# Mutating a minibinder against a Methylobacterium DUF6894 protein

The target is a DUF6894 domain-containing protein from Methylobacterium.

Target sequence: MPLFYFHLRTPTGLDPDEDGLTMPNIETAYLEACASIPDMAIDLIREGLSPMPYAFVITNEAGEILMEIPFAERLRDPQRQIRPKQTTRARRLSQEIADAIGAARATTQRSREILARARGTS

Starting binder sequence: SNYRTYFYVRRFPDATLTITVRNGVVTATAQGLTIRADFSRDGPPTLTITLNGRDIPARSEYLDEFDSPRDFALFLRDLFEEEYDADDQ

In silico complex, binder last:
Amino acid sequence: MPLFYFHLRTPTGLDPDEDGLTMPNIETAYLEACASIPDMAIDLIREGLSPMPYAFVITNEAGEILMEIPFAERLRDPQRQIRPKQTTRARRLSQEIADAIGAARATTQRSREILARARGTS
Amino acid sequence: SNYRTYFYVRRFPDATLTITVRNGVVTATAQGLTIRADFSRDGPPTLTITLNGRDIPARSEYLDEFDSPRDFALFLRDLFEEEYDADDQ
């Protein structure tokens, strides 16, 4: 299994992970890092620090950066949903993509209904 | 080369959402929907939306609102979560 390092970017610099963790793939490393963020954020808040400027920087053994995960992305902030910089174009794009998501879900629902009828209950 | 990679997987009851950023290309997939935004070329970025292999009209110029492929990937993540969480039992 590959070895991944979970370095921590902080307001004062990068805090290196000296040990790393062996994991099956980068997808698993991502999910595990995301799962740890709420508890780490609680610990930071208890120390009087904001978790929002923090991020994981995941690397391989060679030090190549594979991905970065800002804590702010994982931590839901109700104030983020009311951003002053929403533009008409962003709102229109949101609606177009939401409509496409709805179409995909409706197609899946129809396929499920067809399969249920084929199984023979009227 | 582009060393910034982003990868996100979320399992909803009826779907799995996967979002990647690789070499300046954002790809999001769920339930046969594919949304692809290509920021890697020297011109304006390109937005493609397909559902079960069929193209859905997409306004590529709206990608100008995003500073990076990662910003668009996060925008997509929030939209998918909002749509799926609202109907999740």
């Amino acid at each position: 299994m590959p070895l991944f390092y979970f370095h921590l970017r902080t307001p004062t610099g990068l805090d290196p992970d000296e040990d790393g963790l062996t994991m099956p793939n980068i997808e698993t490393a991502y999910l595990e890092a995301c799962a740890s963020i709420p508890d780490m954020a609680i610990d930071l808040i208890r120390e009087g620090l904001s978790p929002m400027p923090y991020a994981f920087v995941i690397t391989n053994e060679a030090g190549e950066i594979l991905m970065e995960i800002p804590f702010a992305e994982r931590l839901r902030d109700p104030q983020r949903q009311i951003r002053p910089k929403q533009t008409t174009r962003a709102r229109r794009l949101s609606q177009e993509i939401a409509d496409a998501i709805g179409a995909a879900r409706a197609t899946t629902q129809r396929s499920r209904e067809i399969l249920a009828r084929a199984r023979g209950t009227s | 080369s582009n060393y910034r990679t982003y990868f996100y997987v979320r399992r909803f009851p009826d779907a799995t959402l996967t979002i990647t950023v690789r070499n300046g290309v954002v790809t999001a997939t769920a339930q046969g929907l594919t949304i692809r935004a290509d920021f890697s070329r020297d011109g304006p970025p390109t937005l493609t939306i397909t559902l079960n292999g069929r193209d859905i009209p997409a306004r590529s110029e709206y990608l100008d609102e995003f500073d990076s492929p990662r910003d668009f990937a996060l925008f997509l993540r929030d939209l998918f979560e909002e749509e799926y969480d609202a109907d999740d039992q």

All structures and outcomes here are computational predictions, and none has been tested experimentally.

## Binder helix 2, strand 1 and the Q31 loop

With R70K, in helix 2 of the binder, predicted binding stays put. Lysine keeps the positive charge of arginine on a slimmer side chain. Neither design settles into a reliable position on the target, so there are no trustworthy contacts to compare. The starting design remains the template, the best design so far and the one that receives the next mutation.

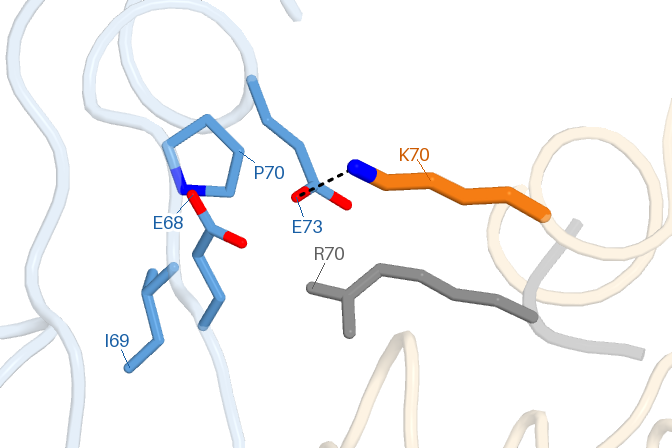
R70K near target E68, I69, P70 and E73, with the old side chain in gray, the new one in orange and target residues in blue. Dashes in these pictures mark polar contacts in a single prediction; only those that persist from model to model count as bonds in the text.

After Y8H, in strand 1, the binder shows about the same predicted affinity as the template. Histidine offers a smaller, more polar ring than tyrosine, but the placement of the binder is still uncertain. The mutation is not kept.

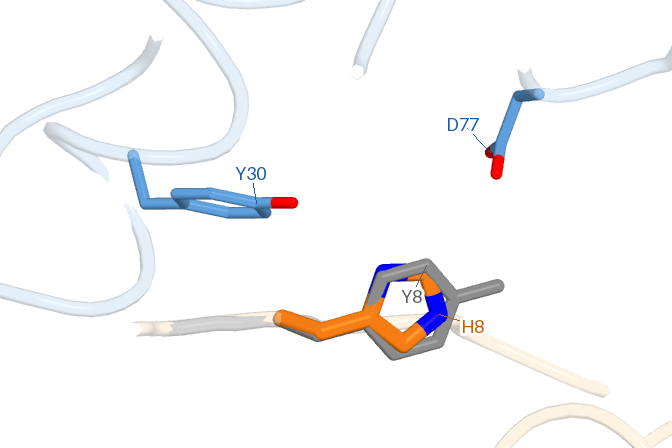
Y8H near target Y30 and D77, with the old binder laid onto the new pose.

After Y84L, in helix 2, the binder is predicted to bind more loosely. Leucine keeps some hydrophobic bulk but gives up the aromatic ring and its hydroxyl. With neither design docked convincingly, the loss cannot be traced to a contact. Y84 stays.

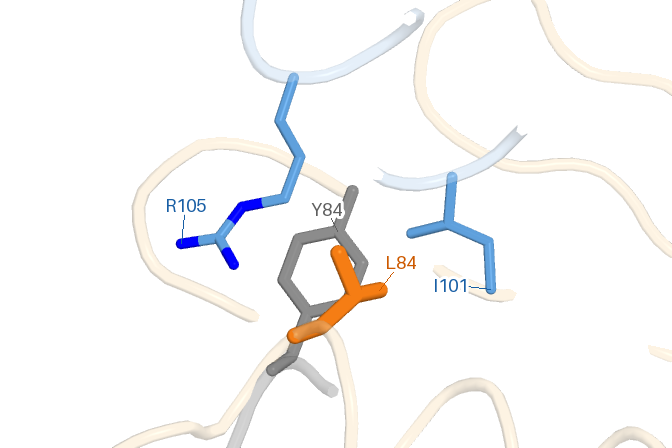
Y84L with target I101 and R105.

With Q31D, computed binding holds about level. This shortens a loop side chain and adds a negative charge, and the binder still has no well-defined place on the target. The template is unchanged.

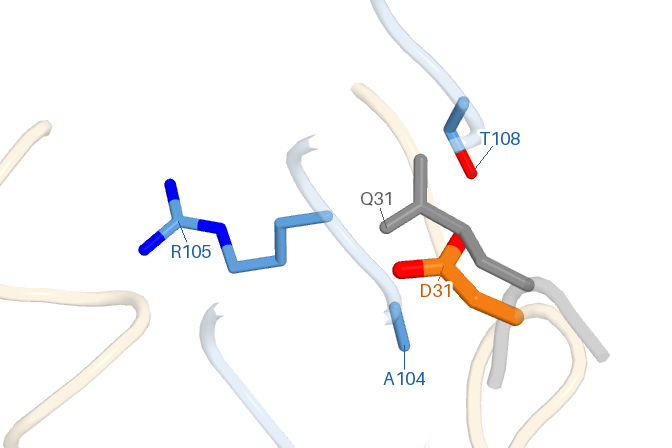
Q31D with target A104, R105 and T108.

## The N-terminal loop and strand 1

After R4F, in the N-terminal loop, the binder shows a large gain in predicted affinity over the template. Where there was no dependable arrangement with R4, the complex is now well defined. F4 rests against target I26, and its backbone forms a hydrogen bond with the backbone of L66, in a target strand.

A phenyl ring suits a nonpolar neighbor like isoleucine better than a charged arginine does. It may anchor the loop so that its backbone can meet the target strand. The R4F variant becomes the template.

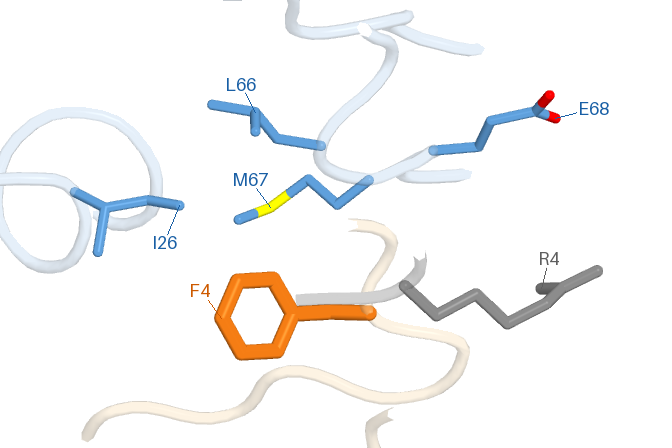
R4F with target I26, L66, M67 and E68.

After Y3N, one position earlier in the loop, the binder is expected to bind less tightly. Y3 lies across target I65, L66 and M67, whereas the small, polar asparagine only grazes I65 and L66. Hydrogen bonds also disappear between binder N2 and target E64, and between binder Q31 and target T108. Asparagine probably covers too little of this hydrophobic stretch, and Y3 is retained.

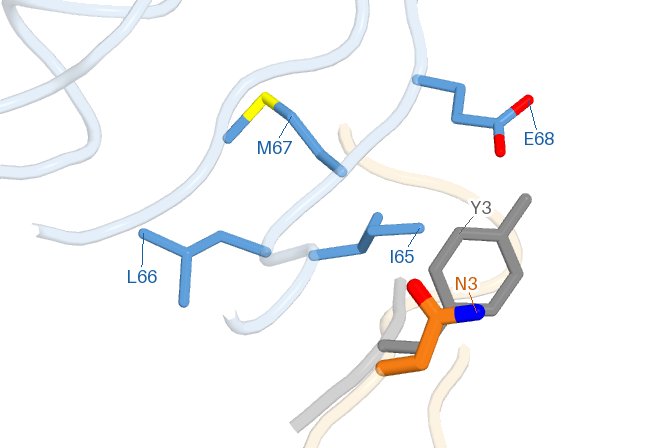
Y3N with target I65, L66, M67 and E68.

With V9I, in strand 1, predicted binding goes down sharply. Isoleucine meets the same target helix residues as valine, E27, Y30 and L31, but the contacts around it change. Binder F7 gains a backbone hydrogen bond to target Y30, and binder R77 gains a salt bridge with target D77. Meanwhile the N-terminal loop loses its N2 hydrogen bond to target E64, its Y3 contact with target M67 and its F4 contact with target I26.

The added methylene may be too much for a snug site, shifting the binder and pulling the loop out of place. The new polar contacts evidently do not compensate, and V9 stays.

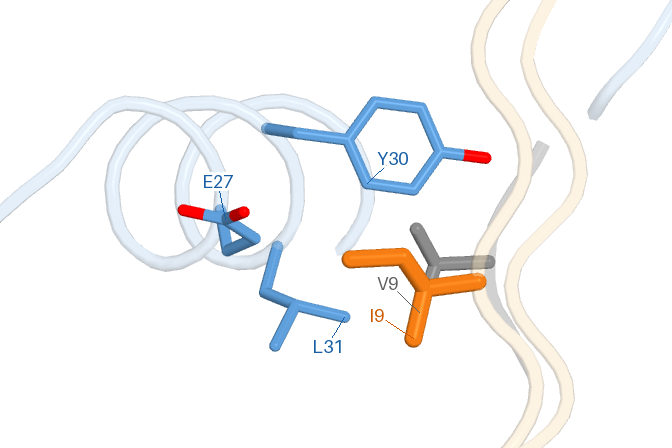
V9I with target E27, Y30 and L31.

## Helix 1 and the N-terminal segment

After Y62F, in helix 1, the binder shows a large loss in computed affinity relative to the template. Only a hydroxyl is removed, and the ring still sits against target R89, R92 and L93. Binder R11 picks up a hydrogen bond to target T28, and binder R59 now leans on target E96 but also comes close to target R92, a like charge. Binder Y3, F4 and F7 lose their packing against target L66, I26 and E27, respectively.

Charge repulsion and a loosened N-terminal segment could account for the loss, though the local contacts do not show why the hydroxyl matters. The template keeps Y62.

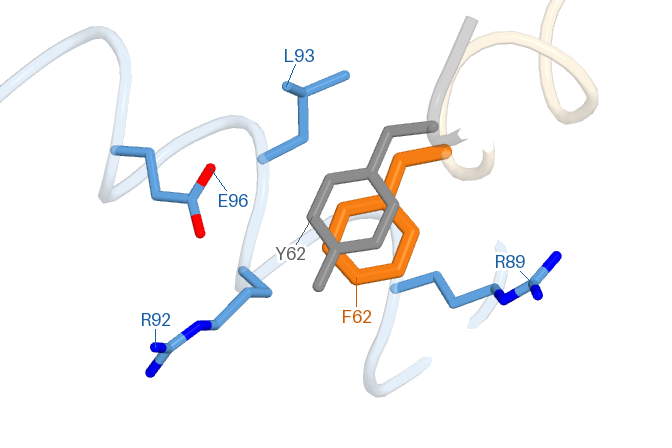
Y62F with target R89, R92, L93 and E96.

After F4I, the binder is predicted to bind far more loosely. Isoleucine touches target L66 but keeps neither the packing on I26 nor the backbone hydrogen bond with L66. Binder N2 also loses its hydrogen bond to target E64, and binder Y3 comes away from target L66 and M67.

Since phenylalanine outperforms both arginine and isoleucine here, hydrophobicity alone seems insufficient. The reach and flat shape of the ring are probably what hold the loop in place. F4 is retained.

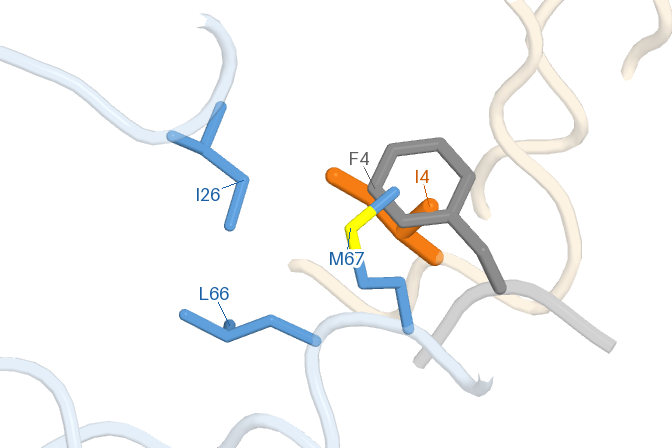
F4I with target I26, L66 and M67.

With Y8I, in strand 1, modelled binding falls steeply. Y8 only brushes target Y30 and R74, yet with isoleucine the binder no longer docks reliably. Such light contacts do not explain the result, and the tyrosine may instead help shape the binder itself. The earlier tie for Y8H says little about tolerance, because that template had no defined interface to lose. Y8 stays.

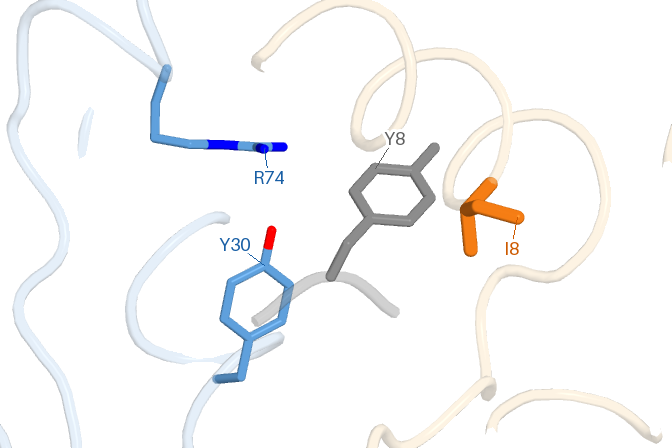
Y8I near target Y30 and R74, with the variant laid onto the earlier design's pose.

After Y3F, the binder shows a large drop in predicted affinity from the template. The packing of Y3 on target I65, L66 and M67 gives way to a complex with no dependable arrangement. Phenylalanine keeps the ring and does poorly, while asparagine is polar without a ring and also loses, so the position may need both features of tyrosine. No hydrogen bond from the hydroxyl to the target is evident to explain this. The mutation is dropped.

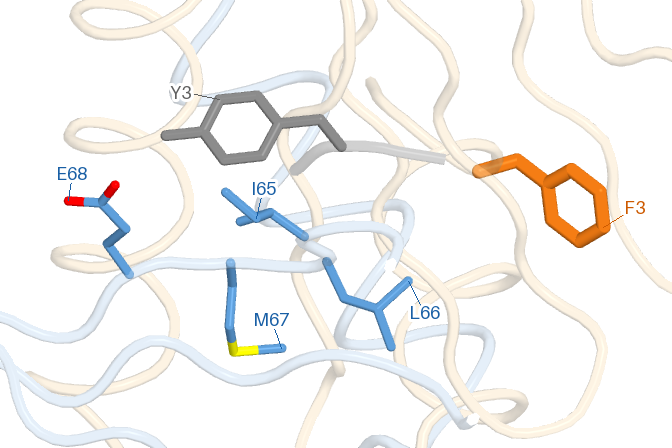
Y3F near target I65, L66, M67 and E68, with the variant laid onto the earlier design's pose.

After V9D, the binder is expected to bind much more weakly. Valine nestles against target E27, Y30 and L31, while the aspartate variant has no reliable placement. A carboxylate here would be costly to bury and would lie near the like charge of E27, and aspartate is also a poor strand former. Together with V9I, this suggests a site that needs a nonpolar side chain no larger than valine. V9 is kept.

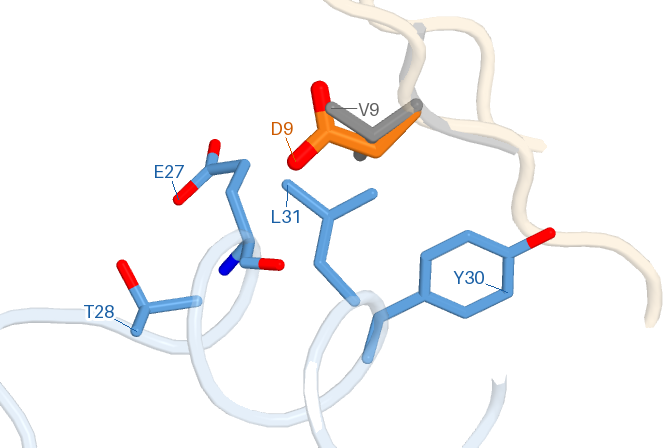
V9D near target E27, T28, Y30 and L31, with the variant laid onto the earlier design's pose.

## Helix 2 and the N-terminus

With E83D, in helix 2, predicted binding goes down by a wide margin. E83 packs against target A98 and I101 and has a hydrogen bond to target R105 involving the backbone. With aspartate, the complex is no longer well defined. The charge is the same, so the likelier causes are the shorter side chain, which offers less packing surface, and the lower helix propensity of aspartate. E83 stays.

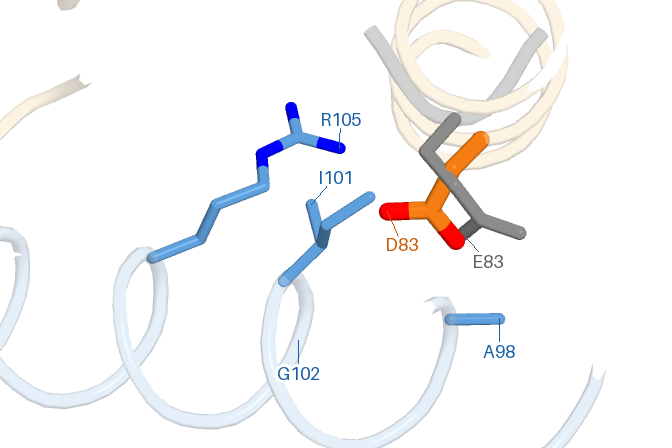
E83D near target A98, I101, G102 and R105, with the variant laid onto the earlier design's pose.

After N2P, the binder shows a gain in predicted affinity over the template. N2 forms a hydrogen bond with target E64, and proline packs against that same residue instead, so the hydrogen bond appears dispensable. Proline restricts the backbone and may hold the loop in a shape that presents Y3 and F4 to the target. The variant carrying N2P and R4F becomes the template.

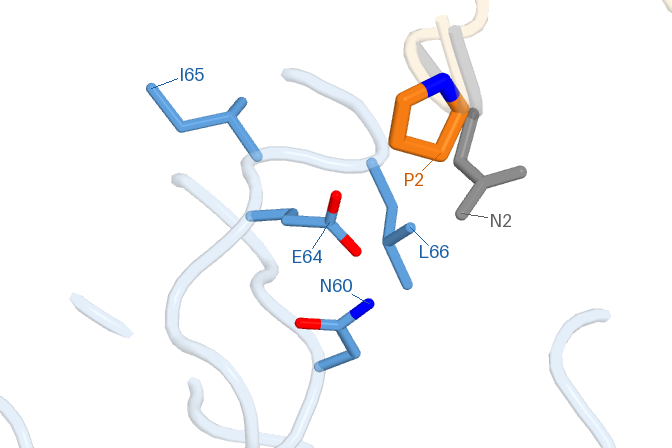
N2P with target N60, E64, I65 and L66.

After E82D, in helix 2, the binder is predicted to bind about as before. E82 has no persistent contact with the target, while D82 forms a salt bridge with target R83. An exposed ion pair competes with water and often adds little, which may be the case here. The template keeps E82.

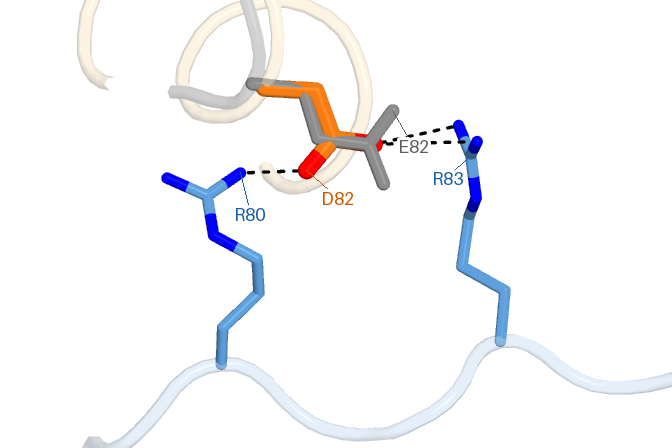
E82D with target R80 and R83.

With F75W, also in helix 2, computed binding stays about where it is. F75 lies on target L93 and S94, and the larger tryptophan keeps these contacts and reaches I97 as well. There seems to be room for a bigger ring, but binder L76 and L79 already cover I97, so the extra contact may add little. The mutation is not carried forward.

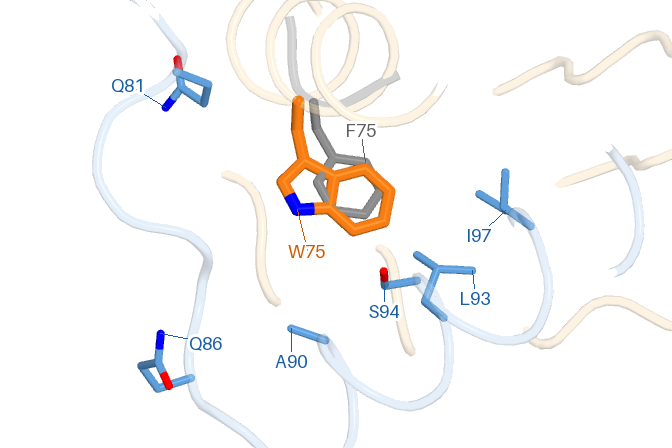
F75W with target Q81, Q86, A90, L93, S94 and I97.

## The interface as a whole

The best design overall carries N2P and R4F. It is predicted to bind far better than the starting design, and its interface is modelled with confidence.

Final binder sequence: SPYFTYFYVRRFPDATLTITVRNGVVTATAQGLTIRADFSRDGPPTLTITLNGRDIPARSEYLDEFDSPRDFALFLRDLFEEEYDADDQ

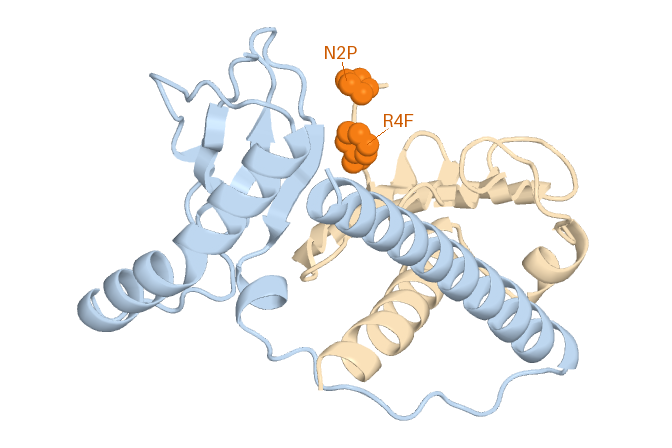
The whole final complex, with the target in pale blue, the binder in pale orange and the side chains that differ from the start as orange spheres.

The predictions favor a binder that holds two regions of this target. In the first, binder P2, Y3 and F4 run along target E64 to M67, while F4, F7 and V9 meet the target helix spanning I26 to L31. The preferred side chains are proline at 2, tyrosine at 3, phenylalanine at 4 and the compact valine at 9. Tyrosine is also preferred over isoleucine at 8, despite its slight contact.

The second region is the target helix from R89 to R112. Binder L33, I35, L51, F66, F75, L76, L79, F80 and Y84 cover its largely nonpolar face around L93, I97, I101 and A104. Binder D14, R59, D64 and D87 form salt bridges with target R112, E96, R89 and R105, respectively. Most of these positions are not varied here, so their roles rest on the modelled structure alone. The variants favor tyrosine at 62 and the full length of glutamate at 83, while either phenylalanine or tryptophan serves at 75.

The predictions argue against arginine or isoleucine at binder position 4, extra bulk or negative charge at 9, a shorter acid at 83, and removing the hydroxyl at 3 or 62. They give no clear reward for an added salt bridge at 82 or a larger ring at 75. Above all, they favor keeping the N-terminal loop seated on the target, since even conservative mutations that disturb it come with large losses in predicted binding.